Engineer: The target is a bacterial Ig-like domain-containing protein from Bacteroidales: MLETYINSLDIRMELEDSIFSMYPDTLHMNIINNSDYKLLTGSRYSMKYFESGIWKSISQLENTIWADVEIPVDPQSSRGSDAILFIRNLKPGRYRIEKEFSIVIPTIKRSPNNIRITLSDEFILK

The starting design is an 84-residue minibinder: SQERKIIIDTDLPAEEQIIQIDFVINVLSSPSAPEEIRAKDFDGIEKIVTKEEMIEILKDLKARTILEGAIKADNPMEVTLPLR

Modelled complex:
């Protein structure tokens, strides 16, 4: 039966460790691309913390100068990605790290209009 | 908890907007897609819908785009798959 092809889009970003009893210098992540699409990302990430039932942005990252790099993740592969934490005075709590990716669609010749997707994962600082 | 947020842009030619819409429909049609979808429409209004409801919204949007041209708005549409 040829008429249906299921696109699971099994693309995820996972932290190697999700619970910290001390403030980490670096978050070690893996980008898992179990899809047939090439992904593109850069060095930028953002973070949020969970407080009073809502996710709040961590504004210290808004003033960061991010290197202008293009980082590919090939189809059916994975790639390590490290986030250096420049943020000071993090309180114990529940955090989320987010990264933006572009999914490259072969029929679109210029990447700026490809599919944009944000991947995230959570960690706890005790 | 891992989250996947997919963007449908407003400042694109209609055929490219249709490609984005079709991509999201295809993802939501997977059995592995979560049953609850967080949708933010072009007016910035956020609501929780089922994946079936989201697919119908996207089919209607595609039909509108085909008939009337690309949707122009101040905000993109966001489709969030909040859990795996």
């Amino acid at each position: 039966m040829l008429e249906t092809y299921i696109n699971s889009l099994d693309i995820r970003m996972e932290l190697e460790d999700s619970i910290f009893s001390m403030y980490p210098d670096t978050l070690h992540m893996n980008i898992i691309n179990n899809s047939d699409y090439k992904l593109l990302t850069g060095s930028r990430y953002s973070m949020k913390y969970f407080e009073s039932g809502i996710w709040k942005s961590i504004s210290q990252l808004e003033n960061t100068i991010w290197a202008d790099v293009e980082i590919p993740v090939d189809p059916q592969s994975s790639r390590g990605s490290d986030a250096i934490l420049f943020i000071r005075n993090l309180k114990p709590g529940r955090y989320r790290i987010e990264k933006e990716f572009s999914i490259v669609i072969p029929t679109i010749k210029r990447s700026p209009n490809n599919i944009r997707i944000t991947l995230s994962d959570e960690f706890i600082l005790k | 908890s891992q989250e996947r947020k997919i963007i449908i842009d407003t400042d694109l030619p209609a055929e490219e907007q249709i490609i984005q819409i079709d991509f999201v429909i295809n993802v939501l049609s997977s059995p592995s897609a979560p049953e609850e979808i967080r949708a933010k429409d072009f007016d910035g209004i956020e609501k929780i819908v089922t994946k079936e409801e989201m697919i119908e919204i996207l089919k209607d949007l595609k039909a509108r785009t085909i008939l009337e041209g690309a949707i122009k708005a101040d905000n993109p549409m966001e489709v969030t798959l909040p859990l795996r």

Where do they meet?

Analyst: The binder's first strand pairs with a target strand through backbone hydrogen bonds to Arg116, Thr118 and Ser120. Its first helix covers a largely hydrophobic target patch that includes Leu9, Tyr37 and Ile115. All structures and binding changes here are computed predictions, not measurements. Each mutant is built on and compared with the reference, the best design so far.

Engineer: What does Gln2Arg do? The binder's loop glutamine rests against target Asp121.

Analyst: It gives a predicted gain and becomes the reference. Arginine forms a salt bridge with target Asp121 and reaches Glu14, so positive charge probably suits this acidic spot.

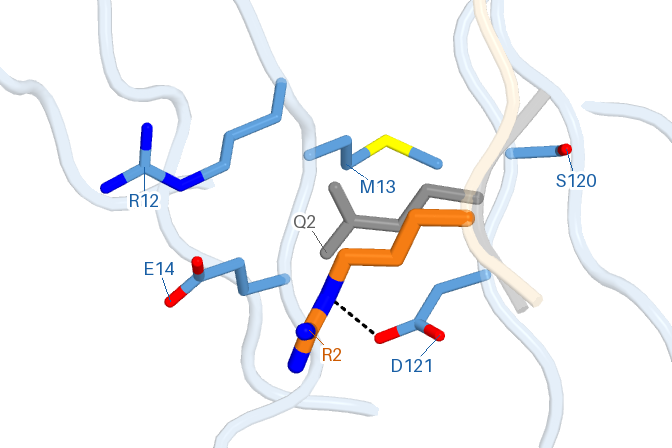
Gln2Arg, with the old side chain gray, the new one orange, and target residues including Glu14 and Asp121 blue. In every panel, a dashed line is a polar contact in that particular model; a bond that most other predictions lack is treated as absent in the text.

Engineer: And Lys5Glu? This strand lysine pairs with target Thr118 and sits near the like charge of Lys48.

Analyst: The predicted loss is large. The mutant cannot be placed reliably on the target, so no contacts explain why a seemingly attractive charge reversal fares badly.

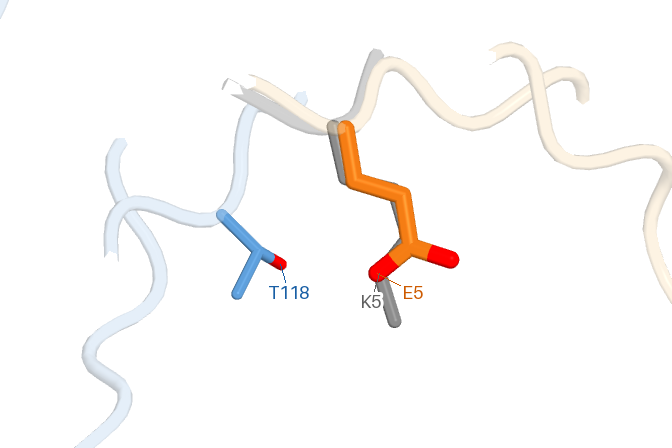
Lys5Glu beside target Thr118.

Engineer: What about Arg2Ser, where arginine meets target Glu14 and Asp121?

Analyst: That is expected to be a weaker binder, so Arg2 stays. Serine only grazes target Met13, Ser120 and Asp121, and the missing salt bridge is the likely cost.

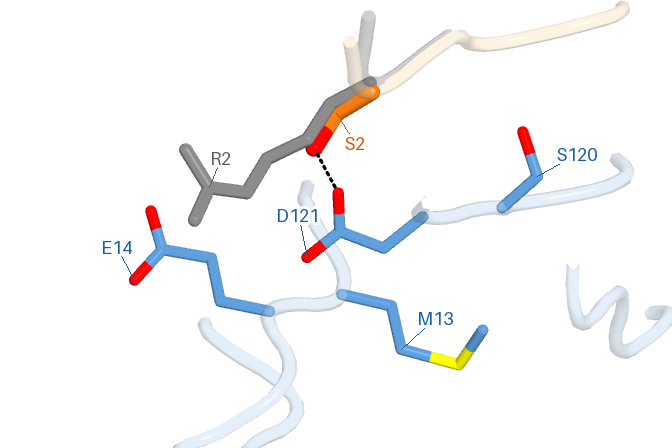
Arg2Ser near target Met13, Glu14, Ser120 and Asp121.

Engineer: On the binder's helix, Phe23 nestles among target Leu9, Tyr37, Ile103, Ile105 and Ile115. How does Phe23Arg fare?

Analyst: It is predicted to destabilize the complex greatly, and no dependable bound arrangement emerges. Burying a charge among those hydrophobic side chains is probably costly.

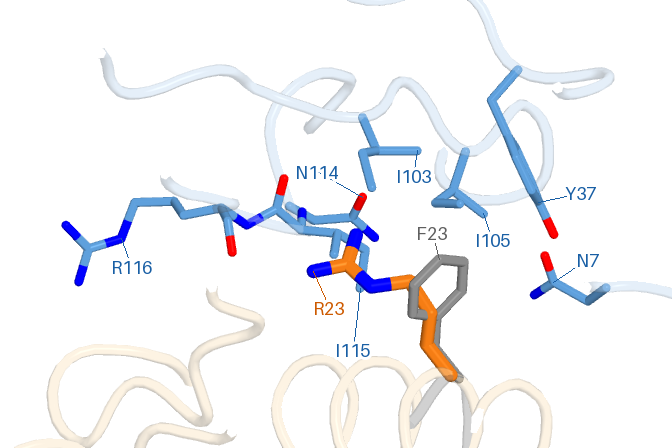
Phe23Arg laid onto the reference pose, near target Tyr37, Ile103, Ile105 and Ile115.

Engineer: And Phe23Tyr, in that same pocket?

Analyst: This too is a large predicted loss, with the binder's placement uncertain. Tyrosine adds only a hydroxyl, which suggests that the pocket tolerates extra polarity or length poorly.

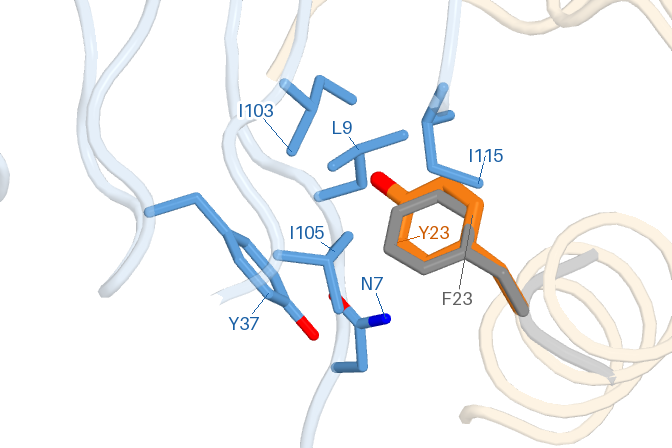
Phe23Tyr laid onto the reference pose, near target Leu9, Tyr37, Ile103 and Ile115.

Engineer: Binder Glu3 pairs its backbone with target Ser120. What comes of Glu3Asp?

Analyst: Predicted binding is about level, and the reference stands. Aspartate keeps the pairing, which presumably depends little on side-chain length.

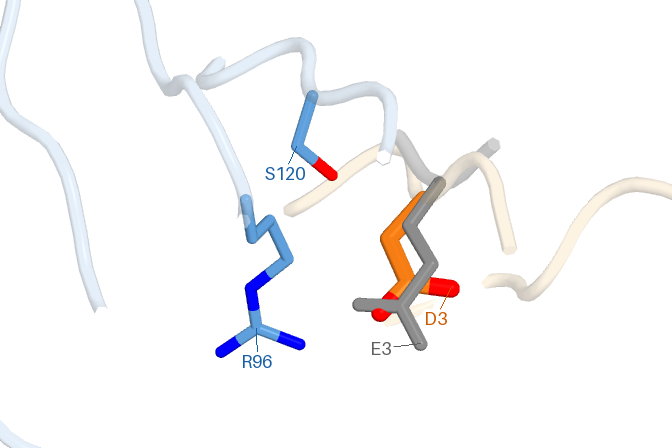
Glu3Asp beside target Arg96 and Ser120.

Engineer: What about Glu16Ala, at a helix position that just brushes target Ile108?

Analyst: No real change is predicted, so it is not kept. Alanine lightly touches target Asn113, and binder Ile19 loses contact with target Ile108. These contacts seem peripheral.

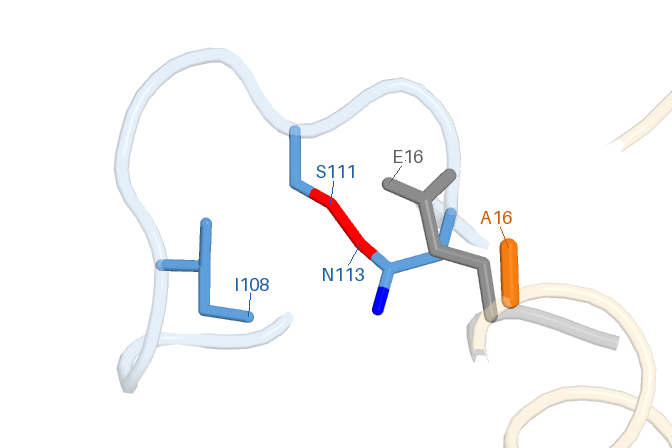
Glu16Ala near target Ile108, Ser111 and Asn113.

Engineer: In the binder's strand, Ile6 lies against target Leu9 and Ile117. What does Ile6Ser do?

Analyst: The mutant is expected to be a much weaker binder and has no trustworthy docked structure. Small, polar serine probably gives up both hydrophobic packing and isoleucine's preference for a strand.

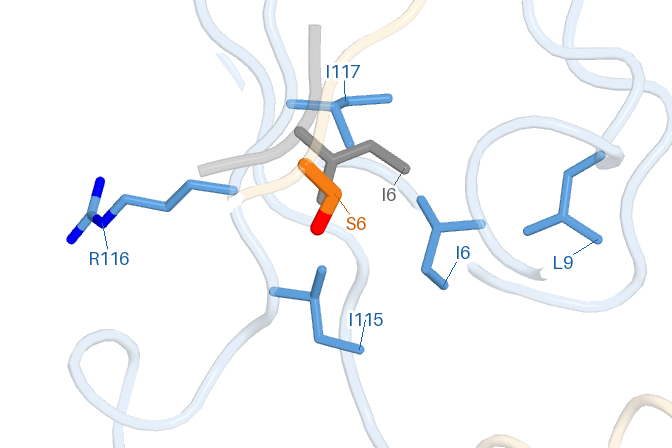
Binder Ile6Ser near target Leu9, Ile115 and Ile117.

Engineer: And Arg4Met? This strand arginine hydrogen-bonds to the backbone of target Ser8 and Leu9, and lies along Ile11, Ile117 and Leu119.

Analyst: It is predicted to stabilize the complex and is carried forward. Methionine gives up the hydrogen bonds but keeps those hydrophobic neighbors, which likely prefer an uncharged partner. Binder Lys5 also no longer sits close to target Lys48.

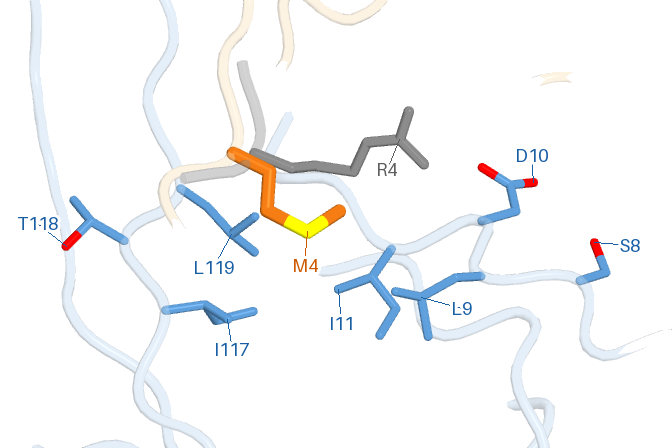
Arg4Met among target Ser8, Leu9, Ile11, Ile117 and Leu119.

Engineer: In this reference, binder Glu3 has a salt bridge to target Arg96. How about Glu3Leu?

Analyst: Expected binding hardly moves, and glutamate stays. Leucine leans on target Arg96 and keeps the backbone bond to Ser120, so the salt bridge looks dispensable.

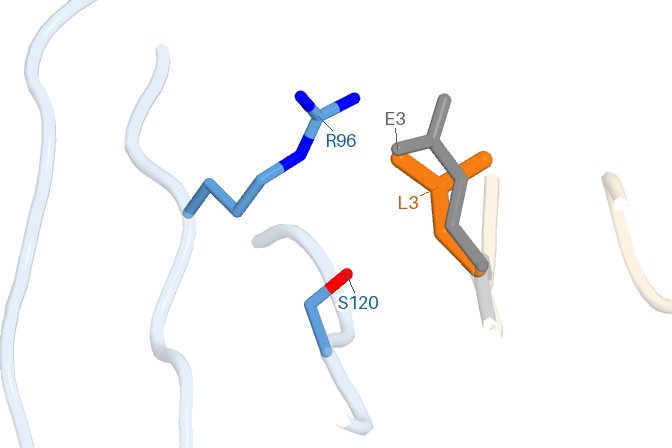
Glu3Leu beside target Arg96 and Ser120.

Engineer: Binder Ile7 touches target Arg116 and pairs with its backbone. What happens with Ile7Tyr?

Analyst: There is a predicted gain, and this mutant becomes the reference. Tyrosine keeps both interactions, extends over target Ile117 and Thr118, and hydrogen-bonds to Thr118. That broader coverage probably outweighs the packing that binder Lys5 loses against target Thr118.

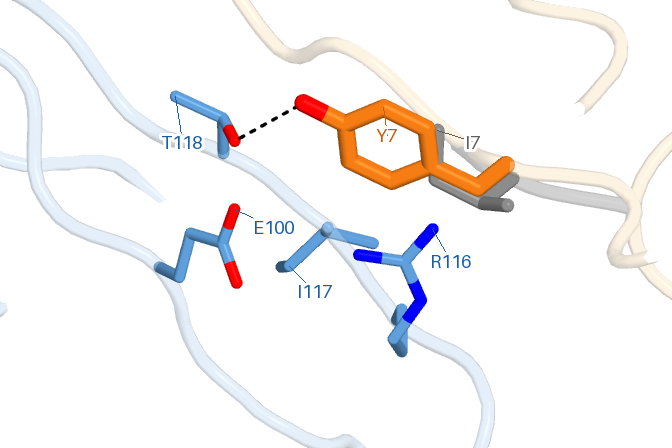
Ile7Tyr near target Glu100, Arg116, Ile117 and Thr118.

Engineer: What of Asn26Met, where the binder's helix meets the target's Ile6?

Analyst: It is neutral in the prediction and is left out. Methionine touches the same isoleucine and apparently finds nothing more to grip.

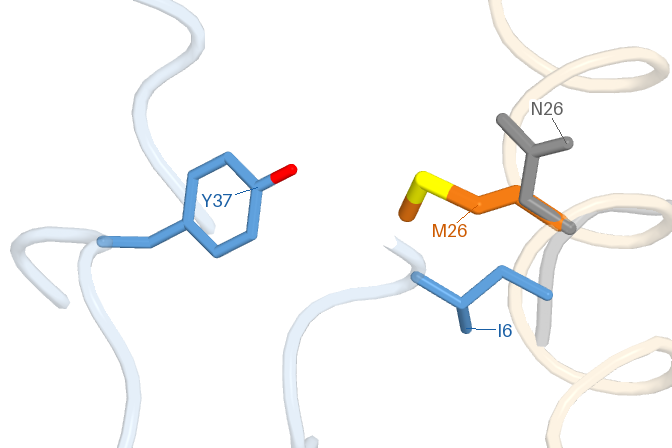
Asn26Met near target Ile6 and Tyr37.

Engineer: And Asp9Glu? The binder's loop aspartate forms a salt bridge with target Arg116.

Analyst: The complex is expected to be about as stable, so aspartate remains. Glutamate makes the same bridge, suggesting that either length can reach.

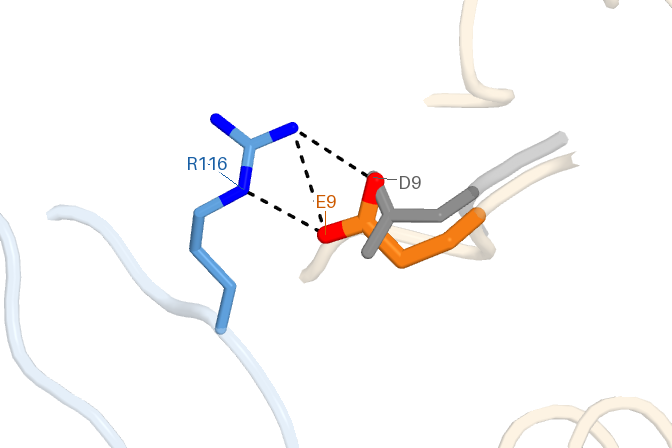
Asp9Glu beside target Arg116.

Engineer: Ser29, on the binder's helix, has no consistent target contact. Does Ser29Asn matter?

Analyst: Neither gain nor loss is predicted, and the reference holds. Asparagine finds no lasting partner either, which is probably why.

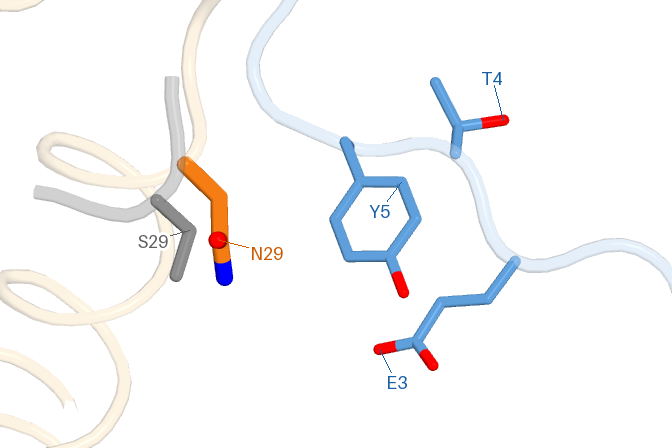
Ser29Asn with target Glu3, Thr4 and Tyr5.

Engineer: How does Ser30Gln do? This loop serine skims target Ile6 and Asn7.

Analyst: Modelled binding is much the same, so it is not adopted. Glutamine also reaches target Ser8 and Leu9, but all its contacts seem too light to count.

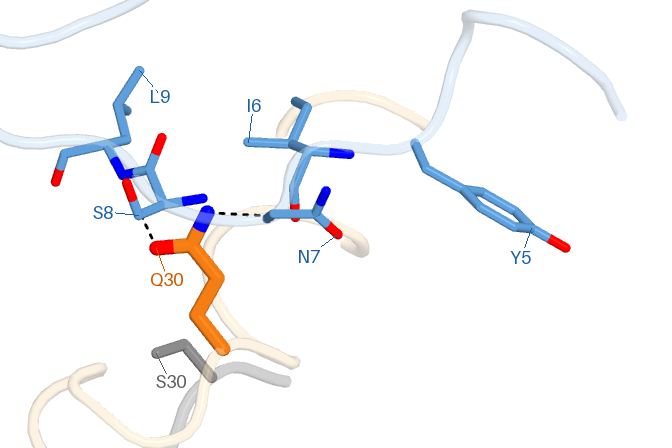
Ser30Gln near target Ile6, Asn7, Ser8 and Leu9.

Engineer: Glu15, on the binder's helix, makes a salt bridge with target Lys109. What about Glu15Asn?

Analyst: Predicted binding is essentially unchanged, and Glu15 stays. Asparagine has no steady hold on the target, so the bridge likely adds little, as is common for charge pairs exposed to water.

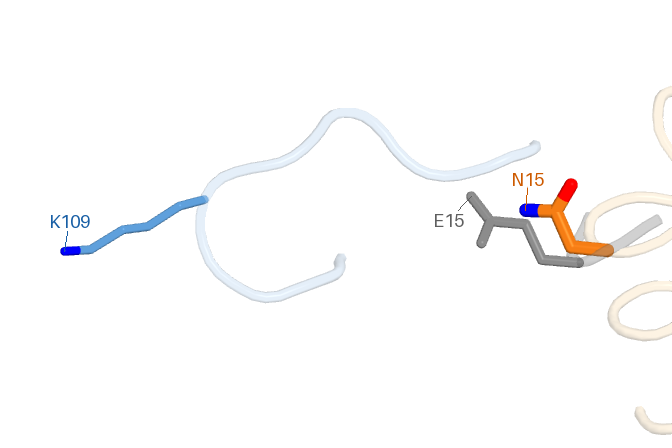
Glu15Asn with target Lys109.

Engineer: And Ser30Asp, at the serine that brushes target Ile6 and Asn7?

Analyst: It is expected to bind about as well, and serine is retained. Aspartate makes no persistent contact, consistent with a position at the rim of the site.

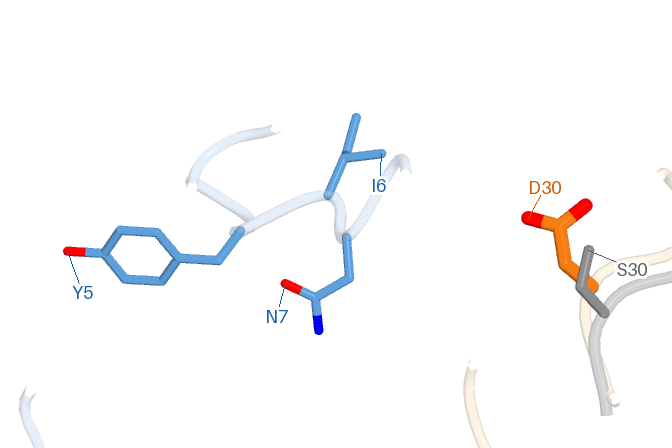
Ser30Asp with target Tyr5, Ile6 and Asn7.

Engineer: Which design comes out best overall?

Analyst: Gln2Arg + Arg4Met + Ile7Tyr, a large predicted gain over the start, with a confidently modelled interface: SREMKIYIDTDLPAEEQIIQIDFVINVLSSPSAPEEIRAKDFDGIEKIVTKEEMIEILKDLKARTILEGAIKADNPMEVTLPLR

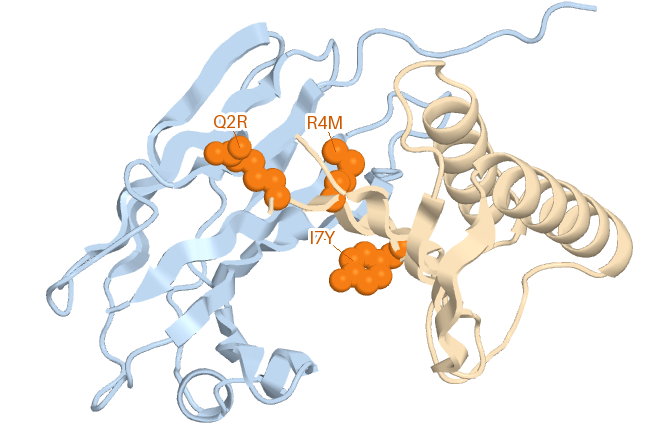
The whole final complex, with the target pale blue, the binder pale orange, and the side chains of Gln2Arg + Arg4Met + Ile7Tyr as orange spheres.

Engineer: So what does this target want from a binder?

Analyst: The predictions favor a strand paired along target Arg116 to Ser120, with a helix covering the neighboring hydrophobic patch. At binder position 2 they favor arginine, facing target Glu14 and Asp121. Positions 4 and 6 suit nonpolar side chains, with methionine against target Ile11 and Leu119 and isoleucine against Ile117. Position 7 suits a tyrosine that both covers and hydrogen-bonds to target Thr118, and position 23 suits phenylalanine in the hydrophobic pocket.

They argue against serine at binder positions 2 and 6, arginine or even tyrosine at 23, and glutamate in place of Lys5. The replacements tried at 3, 9, 15, 16, 26, 29 and 30 make little predicted difference, though position 9 is sampled only with acidic residues. Those positions appear to offer more freedom, provided the strand pairing and hydrophobic contacts stay intact.